# Mutating a nanobody against Mediator subunit 31

The target is Mediator of RNA polymerase II transcription subunit 31 from Galdieria.

Target sequence: MEHSPITEKERFELELELLESFANPMYIHYLAQSGLLDDPAFQRYLHYLQYWQRKPYVYYVEFPHALAFLKLLQVESFRQAMKRQEFALMVYQQQVCSEITCNGK

Starting nanobody, numbered sequentially along the chain: QVQLVESGGGLVQAGGSLRLSCAASGITVSTNIMAWYRQDPGKQRALVARIYFSGSTKYDDSVKGRFTISRDNAKNTVHLQMNSLKPEDTAVYYCNALLLIEALSYWGQGTQVTVSS

Folding the sequences together gives this model.
Amino acid sequence: MEHSPITEKERFELELELLESFANPMYIHYLAQSGLLDDPAFQRYLHYLQYWQRKPYVYYVEFPHALAFLKLLQVESFRQAMKRQEFALMVYQQQVCSEITCNGK
Amino acid sequence: QVQLVESGGGLVQAGGSLRLSCAASGITVSTNIMAWYRQDPGKQRALVARIYFSGSTKYDDSVKGRFTISRDNAKNTVHLQMNSLKPEDTAVYYCNALLLIEALSYWGQGTQVTVSS
């Protein structure tokens, strides 16, 4: 099977896309149910993605909730809780409520 | 071991349709970035369509509205529905998996698509 290294530009663009997907709690729920959040290699990768919290990478992040959820994803109890649909829906509803009532308005 | 096996290529008249399939093993299509590229002889492979973790998609301008990338998570396959085919779509089409964790991009063997006028 043919393979090649990814470029620095591809890495930047695609890691940003992955990070932004974490702003959706229902996608995190999907990852939890698939077992990916239990994979130690993926957990180390989530830790690596924390570089988006720092300057200048943080300036590219369109959805601030992505960074908040990335931080929560470092916590085992959060990863385990997101396997439950009721918990994920609660997190989703809190996010929607925050955007409507608490977005500085 | 990552393997990507393309199928569904062939000869079709202009205006026709083809559906390409990519059977993946050694990776999960729903947790990796999957794409279709195409290549003319002597040129570099060019992105045709990409599907991201979230299910969002990106298309080359020349195929927007005509081609659709999709995945079937249960069968671990990725598809490219190609409608309104033109002779300029003639190329070898490659399935691609980009594994960010490994920092590697994997390629299938390619399937020939030929569009006759």

All structures and outcomes here are computed predictions, and none has been measured in the laboratory.

## Round 1: Phe53 to Leu

The first mutation is Phe53 to Leu, in the binder's CDR2, and predicted binding holds. Phe53 rests against the target's Leu18 and Tyr27, whereas leucine reaches only Leu18. Losing the contact with Tyr27 costs little, which suggests that an aromatic ring is dispensable here. The starting sequence remains the working design.

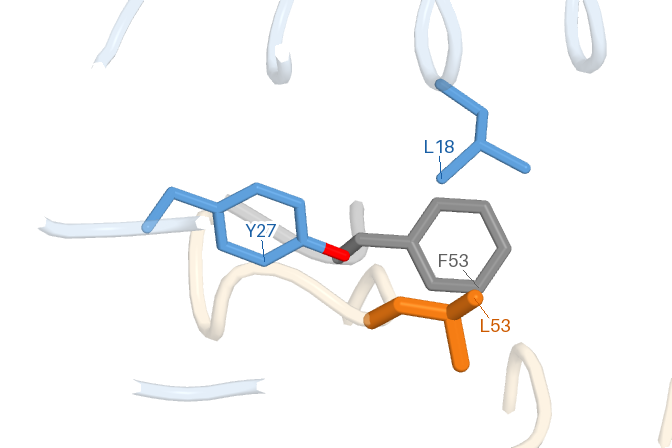
Phe53 to Leu beside target Leu18 and Tyr27, with the old side chain gray, the new one orange and target residues blue. The close-ups each come from a single predicted structure, whose polar contacts are dashed; only those that persist from model to model count as bonds in the text.

## Round 2: Leu104 to Ile

Introducing Leu104 to Ile into CDR3 keeps the predicted affinity about the same. Leucine only skims the target's N-terminal stretch from His3 to Ile6. Isoleucine settles against His3, and the binder's Tyr106 picks up target Met1. These added contacts bring no clear benefit, and Leu104 stays.

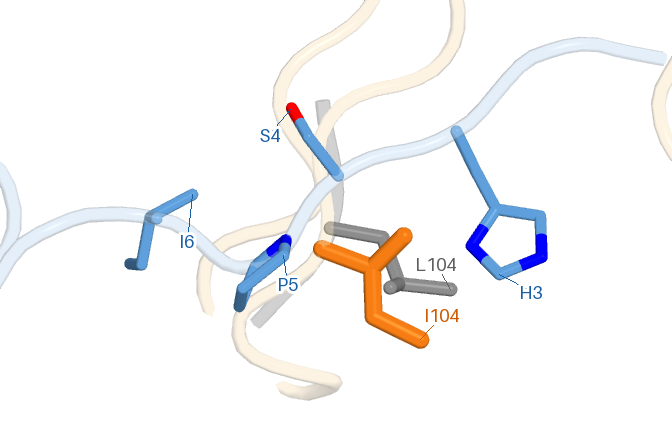
Leu104 to Ile alongside target His3, Ser4, Pro5 and Ile6.

## Round 3: Ala103 to Lys

The Ala103 to Lys variant, also in CDR3, is predicted to perform on par with the working design. Both residues lie against target Ile6 and share a backbone hydrogen bond with it. Lysine also reaches target Arg11, but this brings like charges together, and repulsion may cancel the extra packing. The mutation is not kept.

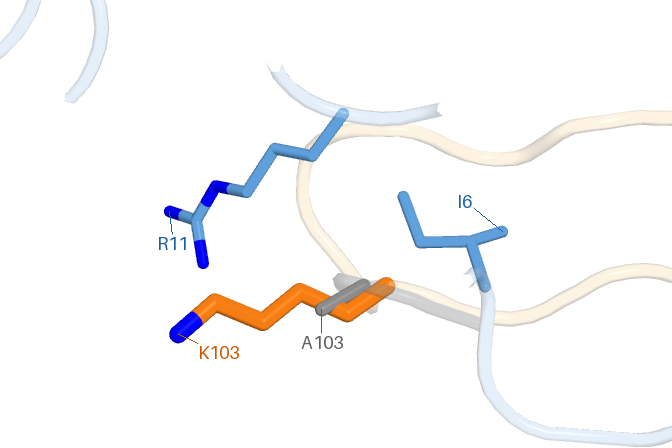
Ala103 to Lys near target Ile6 and Arg11.

## Round 4: Ile101 to Val, Ala103 to Asn and Leu104 to Val

With Ile101 to Val, Ala103 to Asn and Leu104 to Val made together in CDR3, predicted binding improves. Val101 retains isoleucine's contacts with target Phe42 and Tyr45 and adds Ala41 on the same helix. Asn103 gives up alanine's contacts with Ile6 and instead packs against and hydrogen-bonds to target Arg11. Val104 rests on target His3.

A neutral amide can accept a hydrogen bond from arginine without the repulsion that lysine brings. That is a plausible contribution, but the gain cannot be assigned to any single mutation. All three enter the working design.

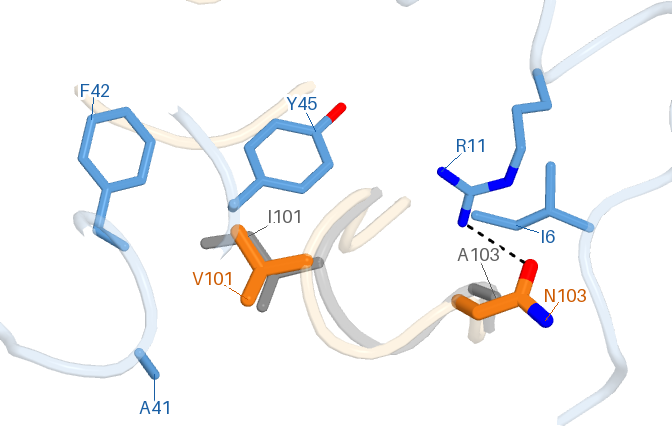
Ala103 to Asn and Ile101 to Val, with target Ile6, Arg11, Ala41, Phe42 and Tyr45.

## Round 5: Val101 to Phe

Introducing Val101 to Phe lowers the predicted affinity. Valine sits against the target's Ala41, Phe42 and Tyr45, while the phenylalanine variant has no reliable placement on the target. A hydrophobic patch can still be short of space, and the ring may be too large for this one. Val101 stays.

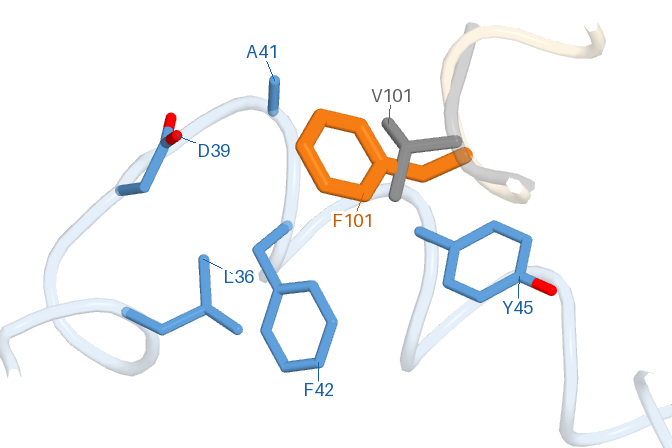
Val101 to Phe, with target Leu36, Asp39, Ala41, Phe42 and Tyr45.

## Round 6: Ser54 to Tyr

The Ser54 to Tyr variant, in CDR2, is predicted to do worse than the working design. Serine only brushes target Ser21 and Tyr27, whereas tyrosine presses against Leu18, Ser21 and Tyr30. Meanwhile, the binder's Val101 loses target Phe42. Accommodating the ring may shift the whole nanobody, so that a local gain is paid for in another loop. Ser54 is retained.

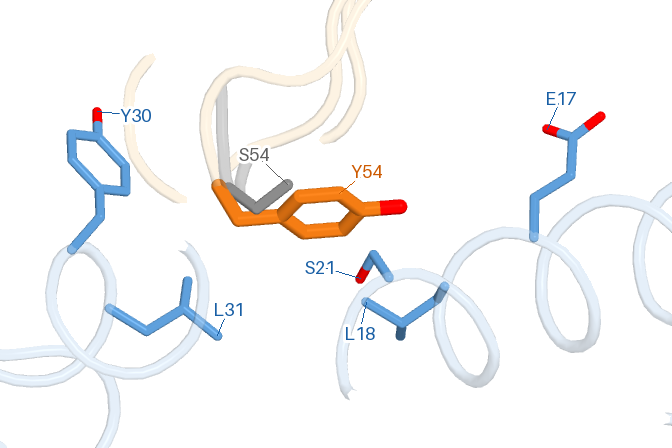
Ser54 to Tyr, with the old binder laid onto the new pose, near target Glu17, Leu18, Ser21, Tyr30 and Leu31.

## Round 7: Tyr52 to Asp

Next comes Tyr52 to Asp in CDR2, and predicted binding worsens. Tyrosine lies across target Leu14 and Glu17. Aspartate loses both and just grazes Tyr27, and the binder's Val101 again parts from Phe42. A short acidic side chain cannot replace the ring's surface and is probably a poor neighbor for this glutamate-rich helix. Tyr52 stays.

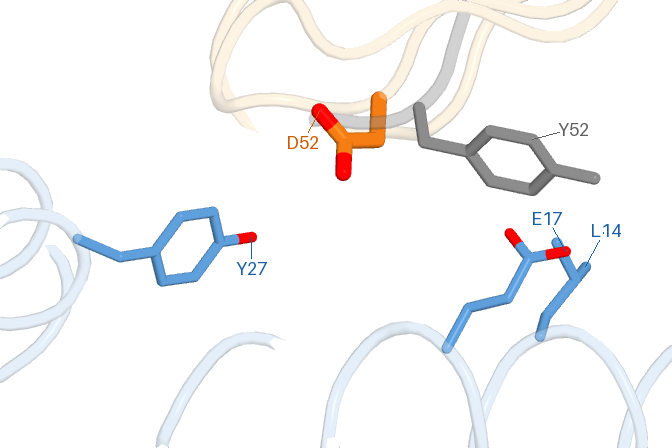
Tyr52 to Asp, with target Leu14, Glu17 and Tyr27.

## Round 8: Ser105 to Gln

Introducing Ser105 to Gln into CDR3 leaves the predicted affinity about where it was. The backbone hydrogen bond to target Ser4 survives, as it can with many side chains. Glutamine adds a hydrogen bond to target Glu10, but the binder's framework residue Trp107 loses its own to Ser4. The exchange appears roughly even, and Ser105 stays.

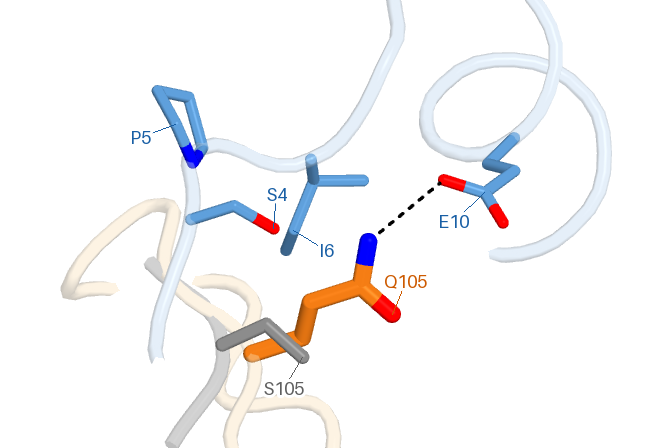
Ser105 to Gln beside target Ser4, Pro5, Ile6 and Glu10.

## Round 9: Leu99 to Lys

The Leu99 to Lys variant, in CDR3, is predicted to fall below the working design. Both side chains make only glancing contact with target Ile6, so the contacts do not explain the loss. Leucine may help support the loop's own shape in a way that charged lysine cannot. The mutation is dropped.

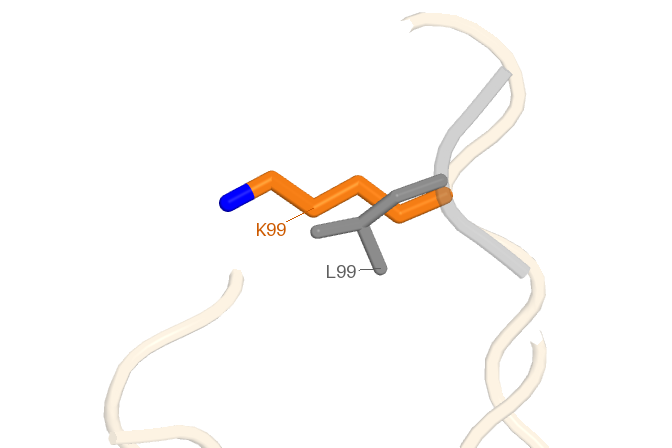
Leu99 to Lys, with no target residue close enough to be drawn.

## Round 10: Ser56 to Gly

For Ser56 to Gly in CDR2, predicted binding holds. Serine hydrogen-bonds to target Glu17, while glycine makes no lasting contact. The bond seems to be worth little, as is common when water can satisfy the same polar groups. The working design keeps Ser56.

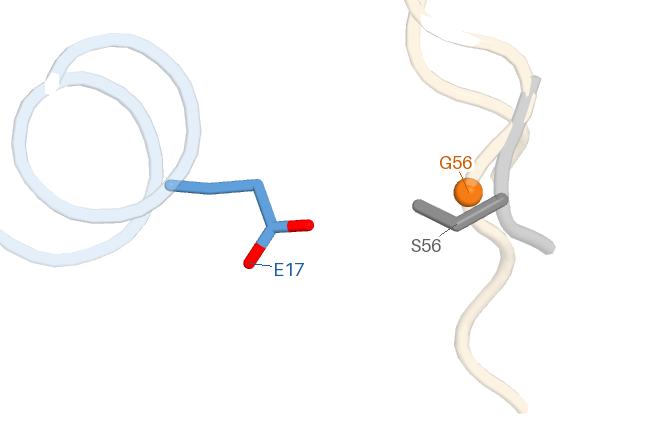
Ser56 to Gly near target Glu17.

## Round 11: Phe53 to Asn

Introducing Phe53 to Asn raises the predicted affinity. Phenylalanine packs against target Leu18 and Tyr27, whereas asparagine scarcely reaches Tyr27, so direct contacts do not account for the gain. Since leucine merely matched phenylalanine, a small polar residue may suit the CDR2 turn or its exposure to water better than either hydrophobic one. Asn53 joins the working design.

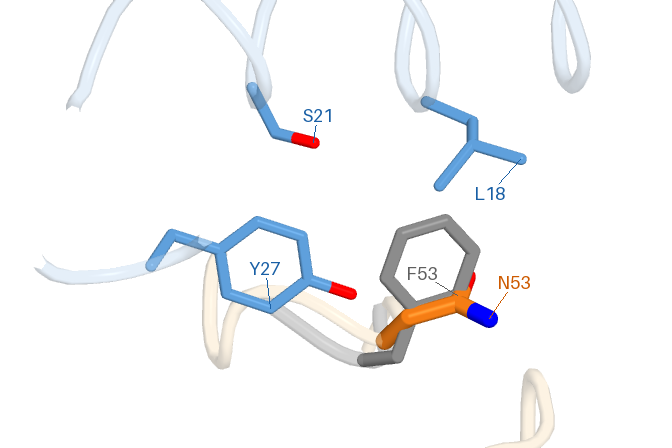
Phe53 to Asn, with target Leu18, Ser21 and Tyr27.

## Round 12: Leu99 to Trp

The Leu99 to Trp variant is predicted to perform far worse than the working design. Where leucine hardly met the target, tryptophan reaches Leu36, and the binder's Ser30 gains contact with target Tyr30. However, binder Leu98 loses target Leu14, Val104 loses His3, and Ser105 loses its backbone bond to Ser4. Losses spread along CDR3 suggest that the bulky ring displaces the loop. Leu99 stays.

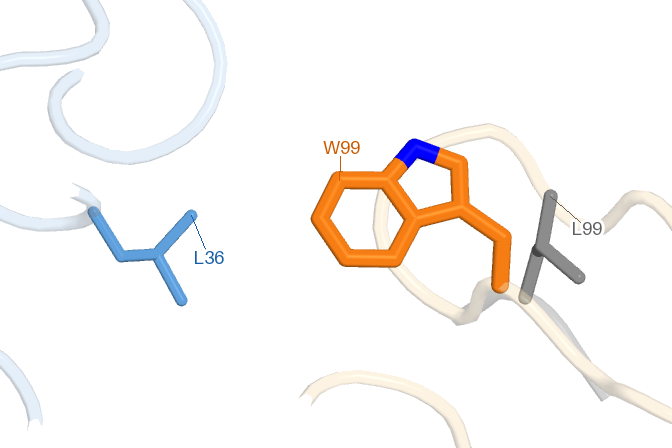
Leu99 to Trp near target Leu36.

## Round 13: Ser30 to Gln, Val101 to Pro and Tyr106 to Pro

When Ser30 to Gln in CDR1 is combined with Val101 to Pro and Tyr106 to Pro in CDR3, predicted binding worsens sharply. Beforehand, Ser30 lightly touches target Tyr30, Val101 meets Tyr45, and Tyr106 covers Met1 and His3. The variant yields no dependable pose for comparison.

Proline restricts the backbone and lacks an amide hydrogen, so it could disturb the stretch of CDR3 that pairs with the target's N-terminus. No single mutation can be blamed, and none is kept.

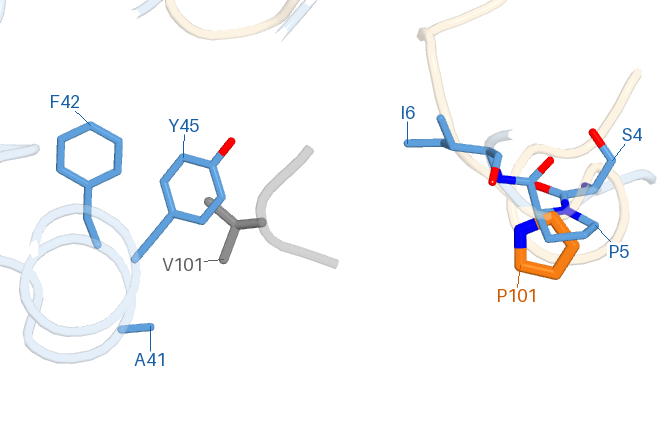
Val101 to Pro, with the variant laid onto the earlier design's pose, near target Ser4, Pro5, Ile6, Ala41, Phe42 and Tyr45.

## Round 14: Thr31 to Ala, Leu99 to Val and Leu100 to Phe

Introducing Thr31 to Ala in CDR1 with Leu99 to Val and Leu100 to Phe in CDR3 lowers the predicted affinity. Thr31 has no stable contact at this stage, and alanine only skirts target Tyr27, Leu31 and Leu36. Val99, like leucine, barely reaches target Ile6. Phe100 keeps leucine's contacts with target Leu14, Glu15 and Tyr45 and adds Ile6 and Leu18.

Elsewhere, binder Ser30 meets target Tyr30, and Asn53 hydrogen-bonds to target Ser21 and Tyr27. The richer contacts do not explain the poorer result, and all three mutations are set aside.

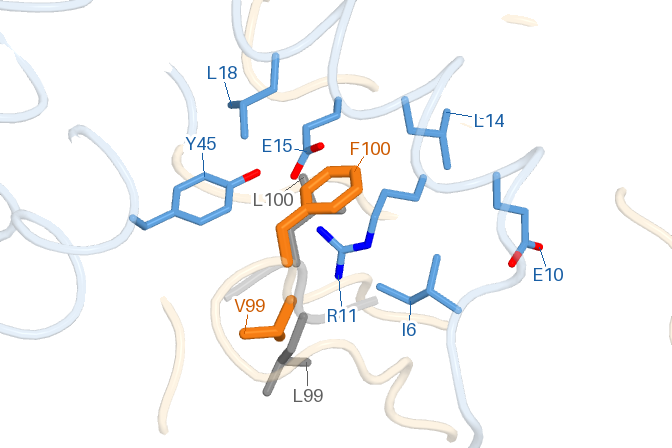
Leu100 to Phe and Leu99 to Val, with target Ile6, Glu10, Arg11, Leu14, Glu15, Leu18 and Tyr45.

## Round 15: Leu99 to Phe

The Leu99 to Phe variant is predicted to do far worse than the working design. Leucine's touch on target Ile6 is slight, yet with phenylalanine the complex cannot be modelled with confidence. Alongside the lysine and tryptophan results, this suggests that position 99 shapes CDR3 and tolerates neither positive charge nor aromatic bulk. Leu99 is retained.

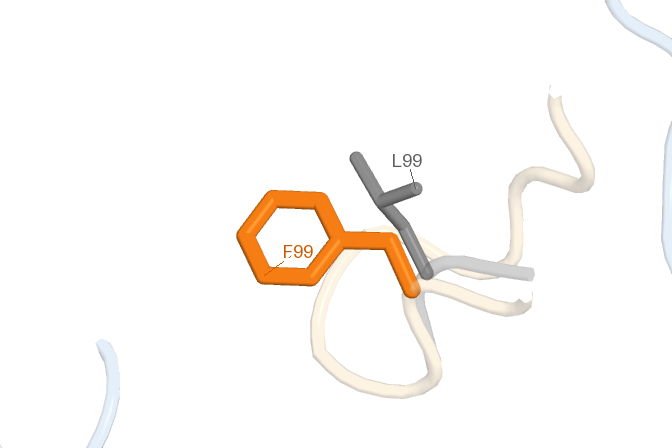
Leu99 to Phe, with no target residue near enough to be shown.

## Round 16: Asn53 to Arg, Val101 to Ile and Asn103 to Ala

Here Asn53 to Arg accompanies the reversions Val101 to Ile and Asn103 to Ala, and predicted binding worsens. Arg53 only brushes target Leu18 and Tyr27, little more than asparagine does. Ile101 contacts target Phe42 as well as Tyr45. Ala103 regains its packing and backbone bond with target Ile6 but gives up Arg11.

The result is consistent with the earlier gains at these positions, though it cannot tell us which matters most. The working design is unchanged.

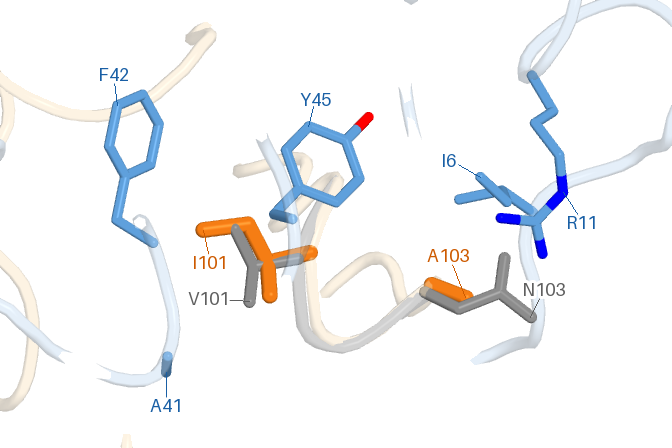
Asn103 to Ala and Val101 to Ile, with target Ile6, Arg11, Ala41, Phe42 and Tyr45.

## Round 17: Leu100 to Phe

Introducing Leu100 to Phe by itself greatly lowers the predicted affinity. Leucine fits against target Leu14, Glu15 and Tyr45, where two helices meet, but this variant finds no convincing pose. The rigid ring probably crowds that space. It does find a place in round 14, perhaps helped by the accompanying mutations, but that variant also loses ground. Leu100 stays.

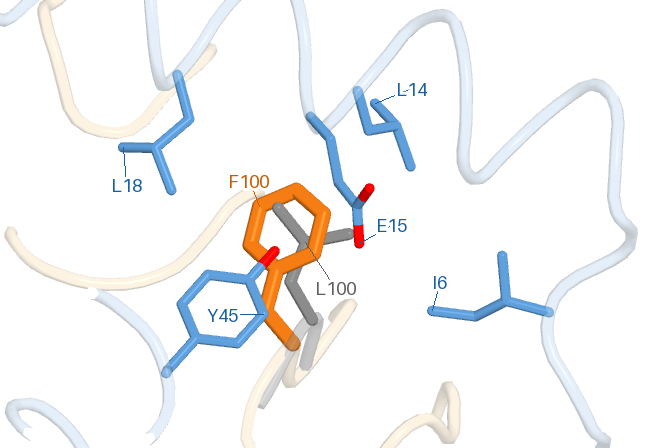
Leu100 to Phe, with target Ile6, Leu14, Glu15, Leu18 and Tyr45.

## Round 18: Ile33 to Asn

The Ile33 to Asn variant, in CDR1, is predicted to perform far better than the working design. Both residues rest on target Leu14, and the new contacts appear elsewhere: binder Ser54 hydrogen-bonds to target Glu17, and Leu98 packs against target Glu10. Replacing branched isoleucine with a smaller, polar side chain may let CDR2 and CDR3 seat more closely on this helix. Asn33 is carried forward.

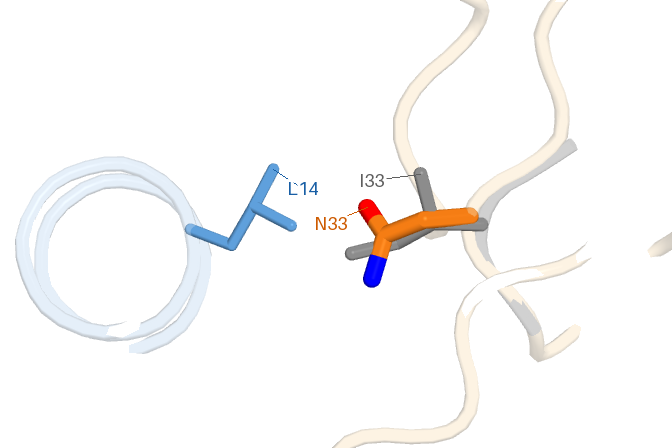
Ile33 to Asn beside target Leu14.

## Round 19: Tyr52 to Phe, Ser54 to Thr and Val104 to Ile

With Tyr52 to Phe, Ser54 to Thr and Val104 to Ile together, predicted binding worsens. Phe52 still covers target Leu14 and Glu17 but lacks the hydroxyl through which tyrosine now hydrogen-bonds to Glu13. Thr54 preserves serine's bond to target Glu17 and contact with Tyr27, and adds Ser21. Ile104, like valine, rests on target His3. The missing hydroxyl is a reasonable suspect, although it is not tested alone. None of the three is adopted.

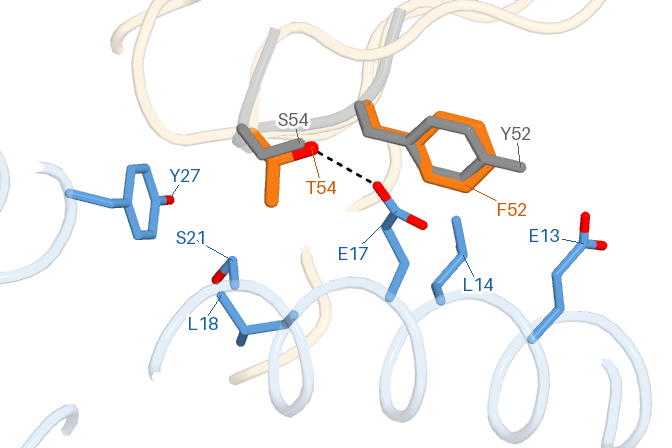
Ser54 to Thr and Tyr52 to Phe, with target Glu13, Leu14, Glu17, Leu18, Ser21 and Tyr27.

## The best design

The working design from round 18 is the best overall. It carries Ile33 to Asn, Phe53 to Asn, Ile101 to Val, Ala103 to Asn and Leu104 to Val. It is predicted to bind far better than the starting nanobody, and its interface is modelled with confidence.

Final sequence: QVQLVESGGGLVQAGGSLRLSCAASGITVSTNNMAWYRQDPGKQRALVARIYNSGSTKYDDSVKGRFTISRDNAKNTVHLQMNSLKPEDTAVYYCNALLLVENVSYWGQGTQVTVSS

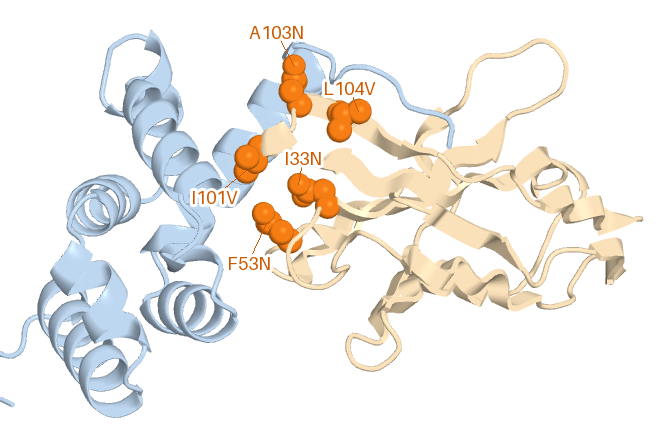
The whole final complex, with the target pale blue, the binder pale orange and the side chains that differ from the start as orange spheres.

## What this target wants from a binder

The predictions favor a binder that surrounds target Leu14, here with Asn33, Arg50, Tyr52, Leu98 and Leu100, while offering polar partners to the neighboring glutamates. Binder Tyr52 supplies both a ring and a hydroxyl for target Glu13, Lys58 forms a salt bridge with Glu13, and Ser54 hydrogen-bonds to Glu17. Asparagine is preferred to the original hydrophobic residues at binder positions 33 and 53.

In CDR3, they favor modest aliphatic side chains: leucine at 99 and 100, and valine at 101 against target Ala41, Phe42 and Tyr45. Neutral Asn103 provides a partner for target Arg11. The target's N-terminus is held by backbone bonds from binder Ser105 and Trp107, packing from Val104 and Tyr106, and a salt bridge from framework Arg45 to target Glu2.

The predictions argue against aromatic rings at binder positions 54, 99, 100 and 101, aspartate at 52 and lysine at 99, and more tentatively against prolines in CDR3. Above all, they favor side chains that let the loops sit on the target together, since an added contact often comes at the cost of others.